The target is the DUF4843 domain-containing protein from Odoribacteraceae, and the binder is a nanobody. Residues are numbered sequentially along each chain as shown.

Target sequence: MEIMKYFIYLVLIGFCFQSCEKQNIKPYGNDHYVQFTKLYTDTLNCSFFFYVDDQVDIPLEIKLIGDVFTEDTPLSLLVNERETTAPAALFDLPETFTFSKGQIKDTVYLRLNRAGIVEGDKTVYSLVVDIINNDHILVGEPNYSRRVLMVSNVVTKPDWWNAETEKALGKYTLKKFTKFKEVTQVGDLTGWTWNAKRIIALEFKNYLRKYEPEYTDEDGSIMWKNLPVMGS
Starting nanobody: QVQLAESGGGLVQPGGSLRLSCSASGGNSLIIKMGWYRQAPGKQRELVASIRLYEPGVTNYADSVKGRFTISRDNVEKRVYLEMNNLKPEDTAVYYCNARNMLTNYWGQGTQVTVSS

Folding the sequences together gives this model.
Amino acid sequence: MEIMKYFIYLVLIGFCFQSCEKQNIKPYGNDHYVQFTKLYTDTLNCSFFFYVDDQVDIPLEIKLIGDVFTEDTPLSLLVNERETTAPAALFDLPETFTFSKGQIKDTVYLRLNRAGIVEGDKTVYSLVVDIINNDHILVGEPNYSRRVLMVSNVVTKPDWWNAETEKALGKYTLKKFTKFKEVTQVGDLTGWTWNAKRIIALEFKNYLRKYEPEYTDEDGSIMWKNLPVMGS
Amino acid sequence: QVQLAESGGGLVQPGGSLRLSCSASGGNSLIIKMGWYRQAPGKQRELVASIRLYEPGVTNYADSVKGRFTISRDNVEKRVYLEMNNLKPEDTAVYYCNARNMLTNYWGQGTQVTVSS
């Protein structure tokens, strides 16, 4: 019957609309909701190959939905053990963090420890942390309640070592990048301006020319002579 | 030449708080780390706290100030602060802002912090 067919079709459309509706957390009275500002699918890729220090503090931005706190307010993150493959030595997770009074946004820091990865280990570990309820806060939207970090010591060419970078540092080699990190104490030029990249490349070249003038690249060439630092 | 300007020192009672500020200006070198050192009379200059000026950040603290002092930077990344809470008489010193590039440490002129009743 045509009426029965349309009724079934309308019911199916209704279910689809309900399943597609976004749920926004709205404050009620004095409730306080805290969530991350990034989706859980915005994975942080943390390779110790790019870091010069043995410990790093990874910033995780959070926000408050509701009236601002009148006092610094504790919150907790919990390691999701089912989704986490990272060994405990790889990270430091404080028992409590603080949401600063009077703020609608804040940052919590998750410490990663290089010593938690055995030398030569090629594994990419997951570290998954969830915001949890406490006496002062409720967890906000589900898709913003979790962060995923992928942590490794994987050796790879950085994406920022592109054609623009080559005008300053020349062709990528593992030996050059390793030496660059050692000398400059910088391992990630993502988002740097051309002028900043040029300045650090010039400082690297001048260091090598002054203090290690015979230092060679992988092909046996003198490394400082192969740093073009265009515009100099 | 990088030039560092400190502010926020002074006299405070034990248990009090101070906030030091340091701004960097001038120079052509890329500053990669900033921090605070202190020197009490007759003692060597010692690290109080340091922070890397680019992501991912790394902070370091002397054991004697952990949990009481907090180093931070603003979004300009050439200014740092030291929040000093629960101050003790042994925190009395001249506090120096430090900034470094690859090879060179730059120093401020220092600001006096005095903790006494």

Nobody has measured binding here: the structures and the effects described below all come from a structure prediction model.

## Position 30 in CDR1

Is complex formation with the target predicted to be favoured or disfavoured by L to I at position 30 of the nanobody? Favoured, and this candidate becomes the best design so far. In the starting design, L30 rests against W192 and I200 of the target, while its backbone hydrogen-bonds to the target's E203. I30 keeps all of that and also touches A196 and I199. Both side chains are greasy and equal in size, so the likely gain is one of shape: the branched isoleucine seems to cover more of this hydrophobic helical surface.

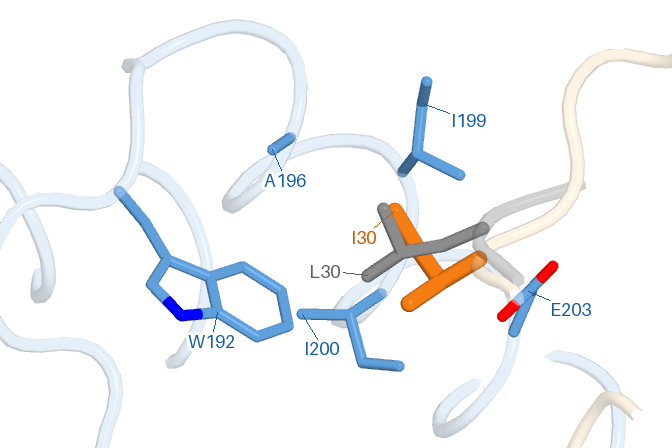
L to I at position 30, with the old side chain in gray, the new one in orange and the target's W192, A196, I199, I200 and E203 in blue. Dashes in these pictures mark polar contacts in a single prediction; the text follows the consensus of the predictions, so the two can differ.

## Positions 52 and 54 in CDR2

Where does a candidate with R to N at position 52 and Y to R at position 54 stand against the best design so far in predicted binding? Far behind it, so neither substitution is kept. Before the change, R52 forms a salt bridge with the target's D53 and its side chain hydrogen-bonds to the backbone of Q185, while Y54 lies against W192. The model finds no reliable placement for the new pair, so there are no new contacts to read. Asparagine has no charge to offer D53, which may be part of the problem, but the two changes can't be told apart.

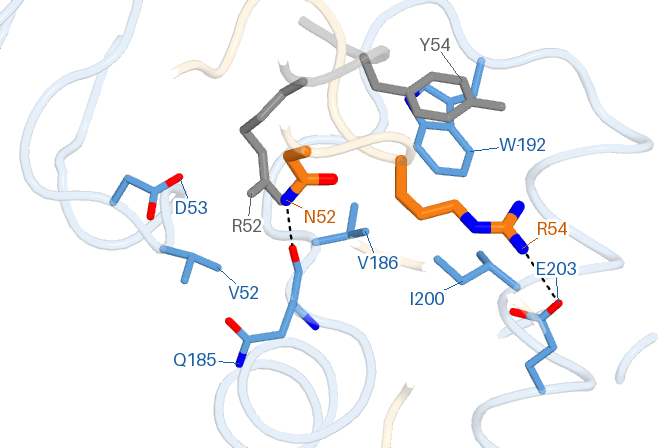
R to N at position 52 and Y to R at position 54, with target residues V52, D53, Q185, V186, W192, I200 and E203.

## Position 57 in CDR2

Is binding predicted to be impaired by G to Y at position 57? Yes, severely, and G57 stays. G57 has no side chain, and its contribution is a backbone-to-backbone hydrogen bond with the target's own D57. With tyrosine there, the model no longer places the binder dependably. Tyrosine brings a bulky ring and no charge to an acidic neighbour, which may suit the spot badly, though without a trustworthy pose the contacts can't confirm it.

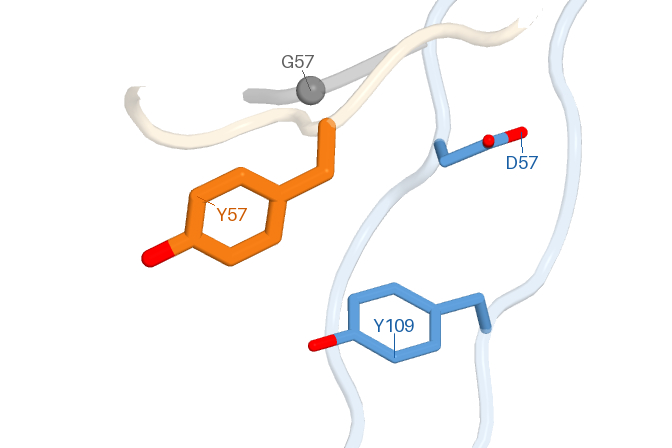
G to Y at position 57 of the nanobody, beside D57 and Y109 of the target.

## Positions 30 and 52

Does I to Y at position 30, together with R to K at position 52, raise predicted binding? It doesn't; it lowers it by a wide margin, and the best design so far is unchanged. I30 sits among W192, A196, I199 and I200, and R52 holds D53 and the backbone of Q185. Neither replacement gets a reliable position. Lysine keeps the positive charge, so loss of charge can't be the explanation at 52. The larger, more polar tyrosine may fit poorly where isoleucine sat, but this pair doesn't isolate it.

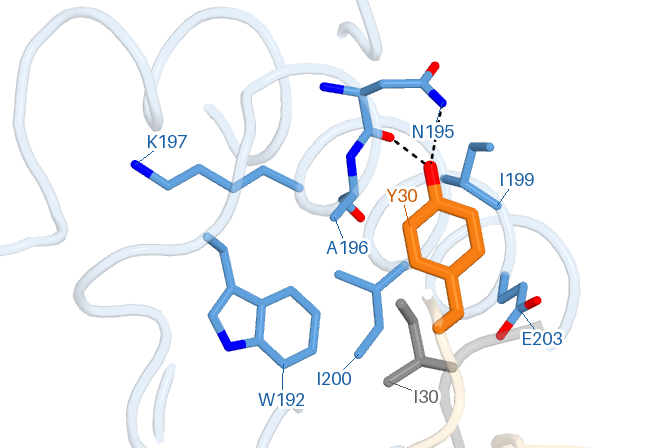
I to Y at position 30, with target residues W192, N195, A196, K197, I199, I200 and E203.

## Positions 57 and 58

Do G to R at position 57 and V to N at position 58 make this nanobody a better binder, as far as the model can tell? Yes, a far better one, and both substitutions are carried forward. R57 keeps the backbone hydrogen bond that glycine made with the target's D57, then adds a salt bridge to that same residue and contact with Y109. N58 stays against D53, as V58 did, and its side chain gains a hydrogen bond to the backbone of Q55. A positive side chain facing an acidic one is a plausible source of the gain, but the substitutions arrive together and the credit is shared for now.

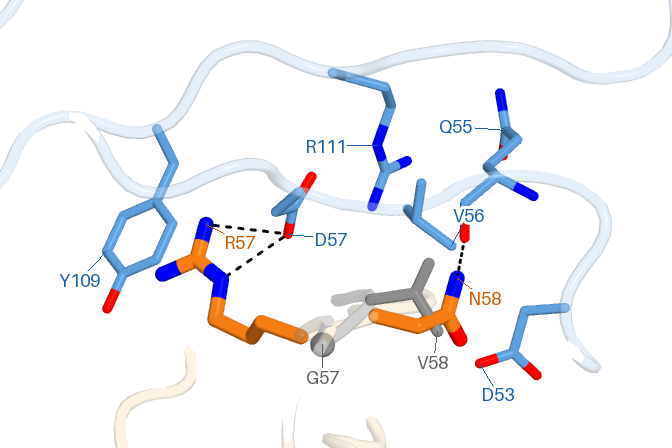
G to R at position 57 and V to N at position 58, with target residues D53, Q55, V56, D57, Y109 and R111.

## Position 57, with methionine

With R57 now in place, what is R to M at position 57 likely to do to binding? Likely diminish it, by a plain margin, so arginine stays. M57 retains the backbone hydrogen bond with the target's D57 and still touches Y109. What disappears is the salt bridge to D57, along with the side-chain contact there. I32 picks up contact with V186, which evidently doesn't compensate. Since this is the only substitution, it suggests that arginine's charge is worth having here.

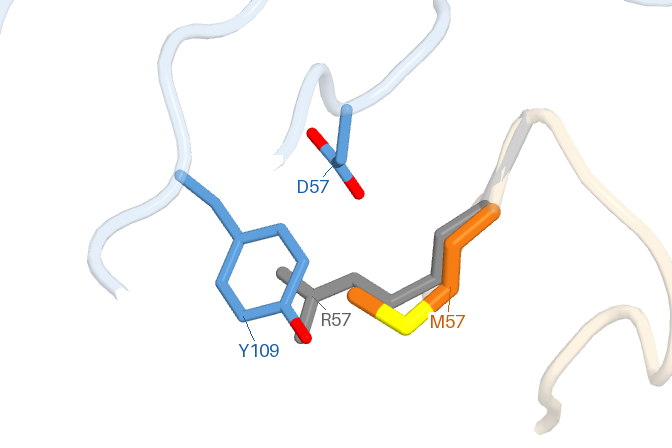
R to M at position 57 of the nanobody, beside D57 and Y109 of the target.

## Positions 52 and 58

Is complex formation predicted to be favoured or disfavoured by R to K at position 52 combined with N to R at position 58? Strongly disfavoured, and the candidate is dropped. K52 preserves the salt bridge with D53 but loses the side-chain hydrogen bond to the backbone of Q185. R58 still touches D53 and now Q55, yet gives up asparagine's hydrogen bond to the Q55 backbone. Nearby, Y54 swaps its contact with W192 for a hydrogen bond to the Q185 backbone. The lost hydrogen bonds may matter more than the retained charge, though the pair leaves open which substitution does the harm.

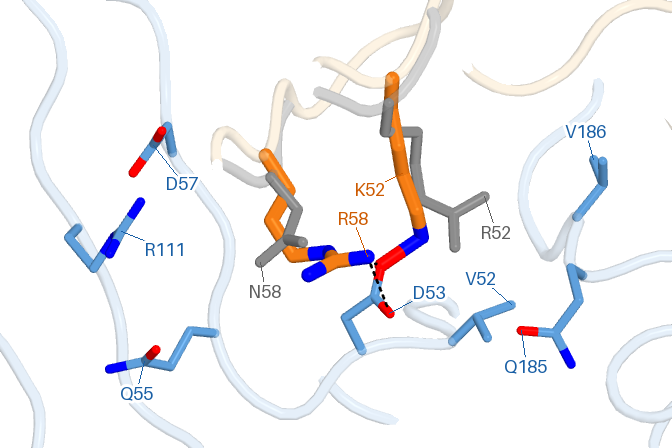
R to K at position 52 and N to R at position 58, with target residues V52, D53, Q55, D57, R111, Q185 and V186.

## Positions 52 and 55, with tyrosine and serine

Where does a candidate with R to Y at position 52 and E to S at position 55 stand in predicted binding? Far behind the best design so far, which remains in place. R52 is the anchor to D53 and the Q185 backbone, while E55 makes only marginal contact with D57, P59 and D188. The new side chains have no dependable placement. Tyrosine can't replace arginine's positive charge opposite D53, a reasonable suspect given how little E55 touches, but not a proven one.

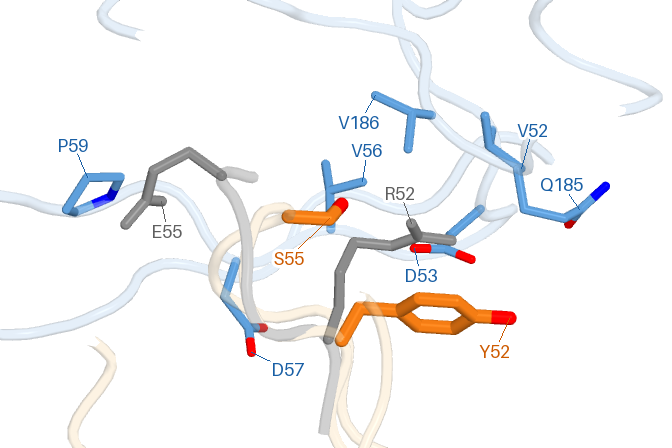
R to Y at position 52 and E to S at position 55, laid onto the earlier design's pose, with target residues V52, D53, V56, D57, P59, Q185 and V186.

## Positions 52 and 55, with glutamine and glycine

Is binding predicted to be impaired by R to Q at position 52 with E to G at position 55? Yes, heavily, and neither is kept. Q52 only grazes D53, with no salt bridge and no hydrogen bond to Q185. G55 lightly meets T190 and W192 instead of E55's former neighbours. The disturbance spreads: I32 loses Q185, P56 loses V56, and R57 loses its backbone hydrogen bond with the target's D57. Glutamine is polar but uncharged, so it can't pair with D53 as arginine does, which may contribute.

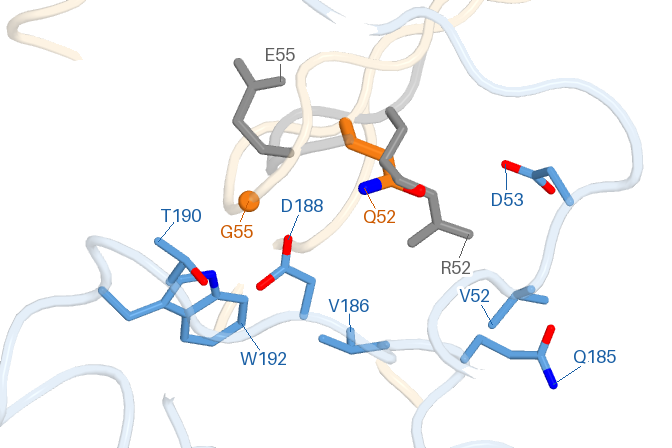
R to Q at position 52 and E to G at position 55, with target residues V52, D53, Q185, V186, D188, T190 and W192.

## Positions 54 and 57

Does Y to L at position 54, joined with R to F at position 57, raise predicted binding? It doesn't; it lowers it greatly, and the best design so far stands. Y54 lies against W192, and R57 pairs with the target's D57 while touching Y109. The model can't settle either new side chain. Leucine gives up the aromatic ring beside W192, and phenylalanine gives up the charge beside D57. Either loss could matter, and this candidate can't rank them.

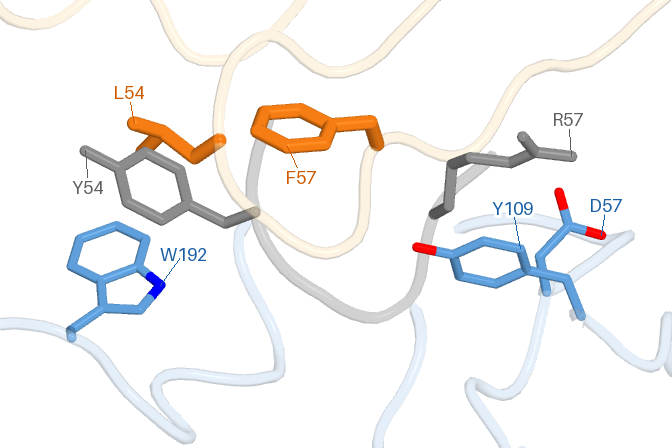
Y to L at position 54 and R to F at position 57, with target residues D57, Y109 and W192.

## Positions 52 and 56

Do R to S at position 52 and P to N at position 56 make for a better binder by the model's reckoning? No, a much worse one, so both are set aside. S52 has only a faint contact with D53. P56 had sat firmly against Y51 and V56, whereas N56 makes weak, scattered contacts around them. N58 gains a hydrogen bond to D53 and contact with V56, and I32 gains V186, but R57 loses its backbone hydrogen bond and its side-chain contact with the target's D57. Serine is too short and uncharged to do arginine's job, a likely but unisolated cause.

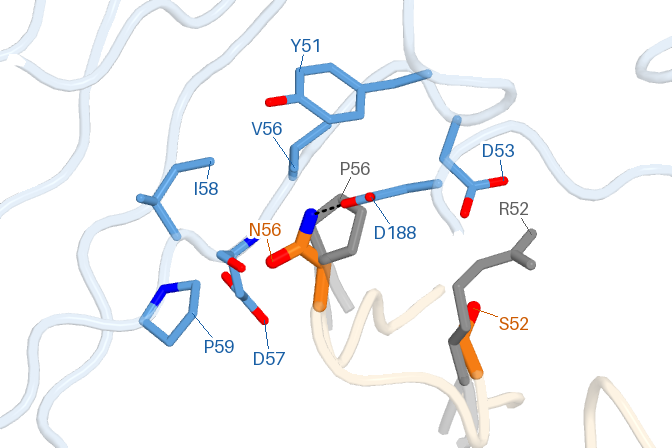
R to S at position 52 and P to N at position 56, with target residues Y51, D53, V56, D57, I58, P59 and D188.

## Positions 29 and 105

What are S to L at position 29 and N to H at position 105 likely to do to binding? Likely enhance it, by a plain margin, and both join the best design so far. The contacts don't explain why. L29 touches I199 and E203 as marginally as S29 did, and position 105 in CDR3 has no steady contact with the target before or after. Elsewhere, I32 gains V186, R52 gains contact with D53, and N58 trades its hydrogen bond to the Q55 backbone for one to D53, while L103 lets go of Y207. The benefit can't be divided between the two substitutions.

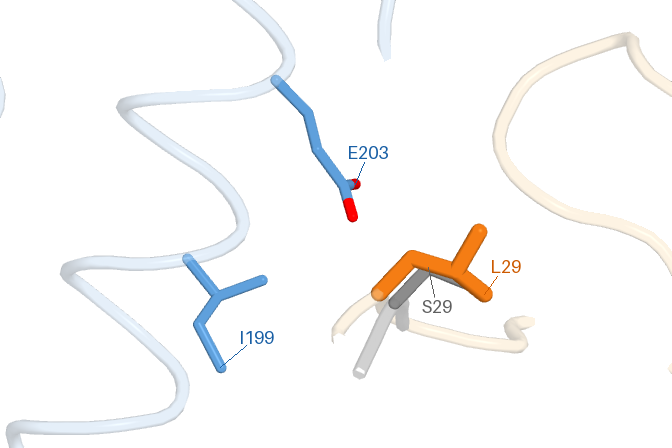
S to L at position 29, with target residues I199 and E203.

## Positions 32 and 57, with valine and asparagine

Is complex formation predicted to be favoured or disfavoured by I to V at position 32 plus R to N at position 57? Strongly disfavoured, and the candidate goes no further. V32 keeps V186 but loses Q185. N57 hydrogen-bonds to Y109, yet both the salt bridge and the backbone hydrogen bond to the target's D57 are gone. R52 and N58 also lose contact with D53, and N58 its hydrogen bond to R111. The missing charge at 57 probably hurts, with valine's share unknown.

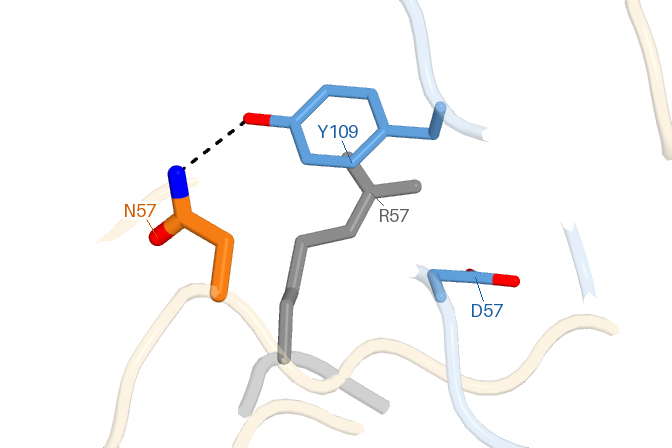
R to N at position 57 of the nanobody, beside D57 and Y109 of the target.

## Positions 32 and 57, with serine and glycine

Where does a candidate with I to S at position 32 and R to G at position 57 stand in predicted binding? Far behind the best design so far, which is kept. I32 had covered Q185 and V186, and R57 had gripped the target's D57. No reliable pose emerges for the replacements. Serine is small and polar where isoleucine was greasy, and glycine has no side chain to carry a charge; both losses are plausible contributors.

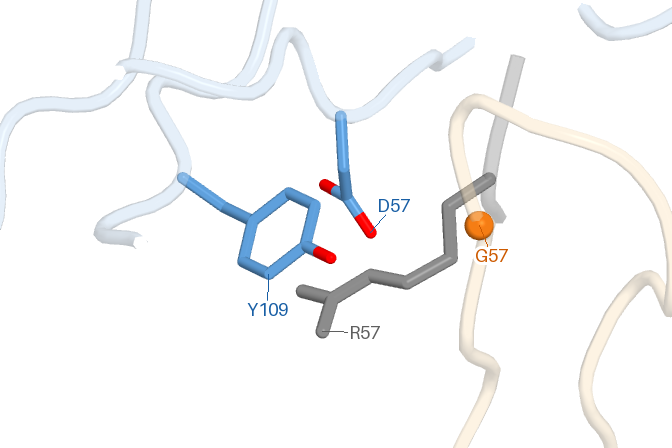
R to G at position 57, laid onto the earlier design's pose, beside D57 and Y109 of the target.

## What this target wants from a binder

The best design overall carries S29L, L30I, G57R, V58N and N105H, and is predicted to bind far better than the starting nanobody.

Final nanobody: QVQLAESGGGLVQPGGSLRLSCSASGGNLIIIKMGWYRQAPGKQRELVASIRLYEPRNTNYADSVKGRFTISRDNVEKRVYLEMNNLKPEDTAVYYCNARNMLTHYWGQGTQVTVSS

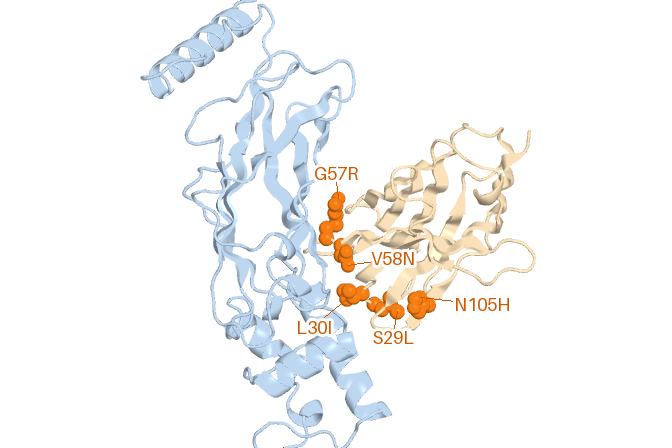
The whole final complex, with the target in pale blue, the nanobody in pale orange and the side chains that differ from the start as orange spheres.

What do the predictions favor? At position 57, a positive side chain opposite the target's D57. Arginine beats methionine in a direct comparison, and tyrosine does badly in place of the original glycine. Phenylalanine, asparagine and glycine also appear in failing pairs.

At position 52, they favor keeping arginine, which reaches both D53 and the Q185 backbone. Every candidate without it falls far behind, even with lysine, although each carries a second substitution.

At position 30, a branched, greasy isoleucine suits the W192, A196, I199 and I200 surface better than leucine. Keeping I32 against Q185 and V186, Y54 against W192, P56 against Y51 and V56, and N58 near D53 also looks prudent, but their replacements were only tried in pairs.

Position 55 remains unresolved, as do the separate merits of L29 and H105. In CDR3, M102 meets V183, T184, E203 and Y207, and N101 hydrogen-bonds to E203; neither was varied, so their importance is untested.

The thing to avoid is spending the charged contacts to D53 and D57 for neutral side chains.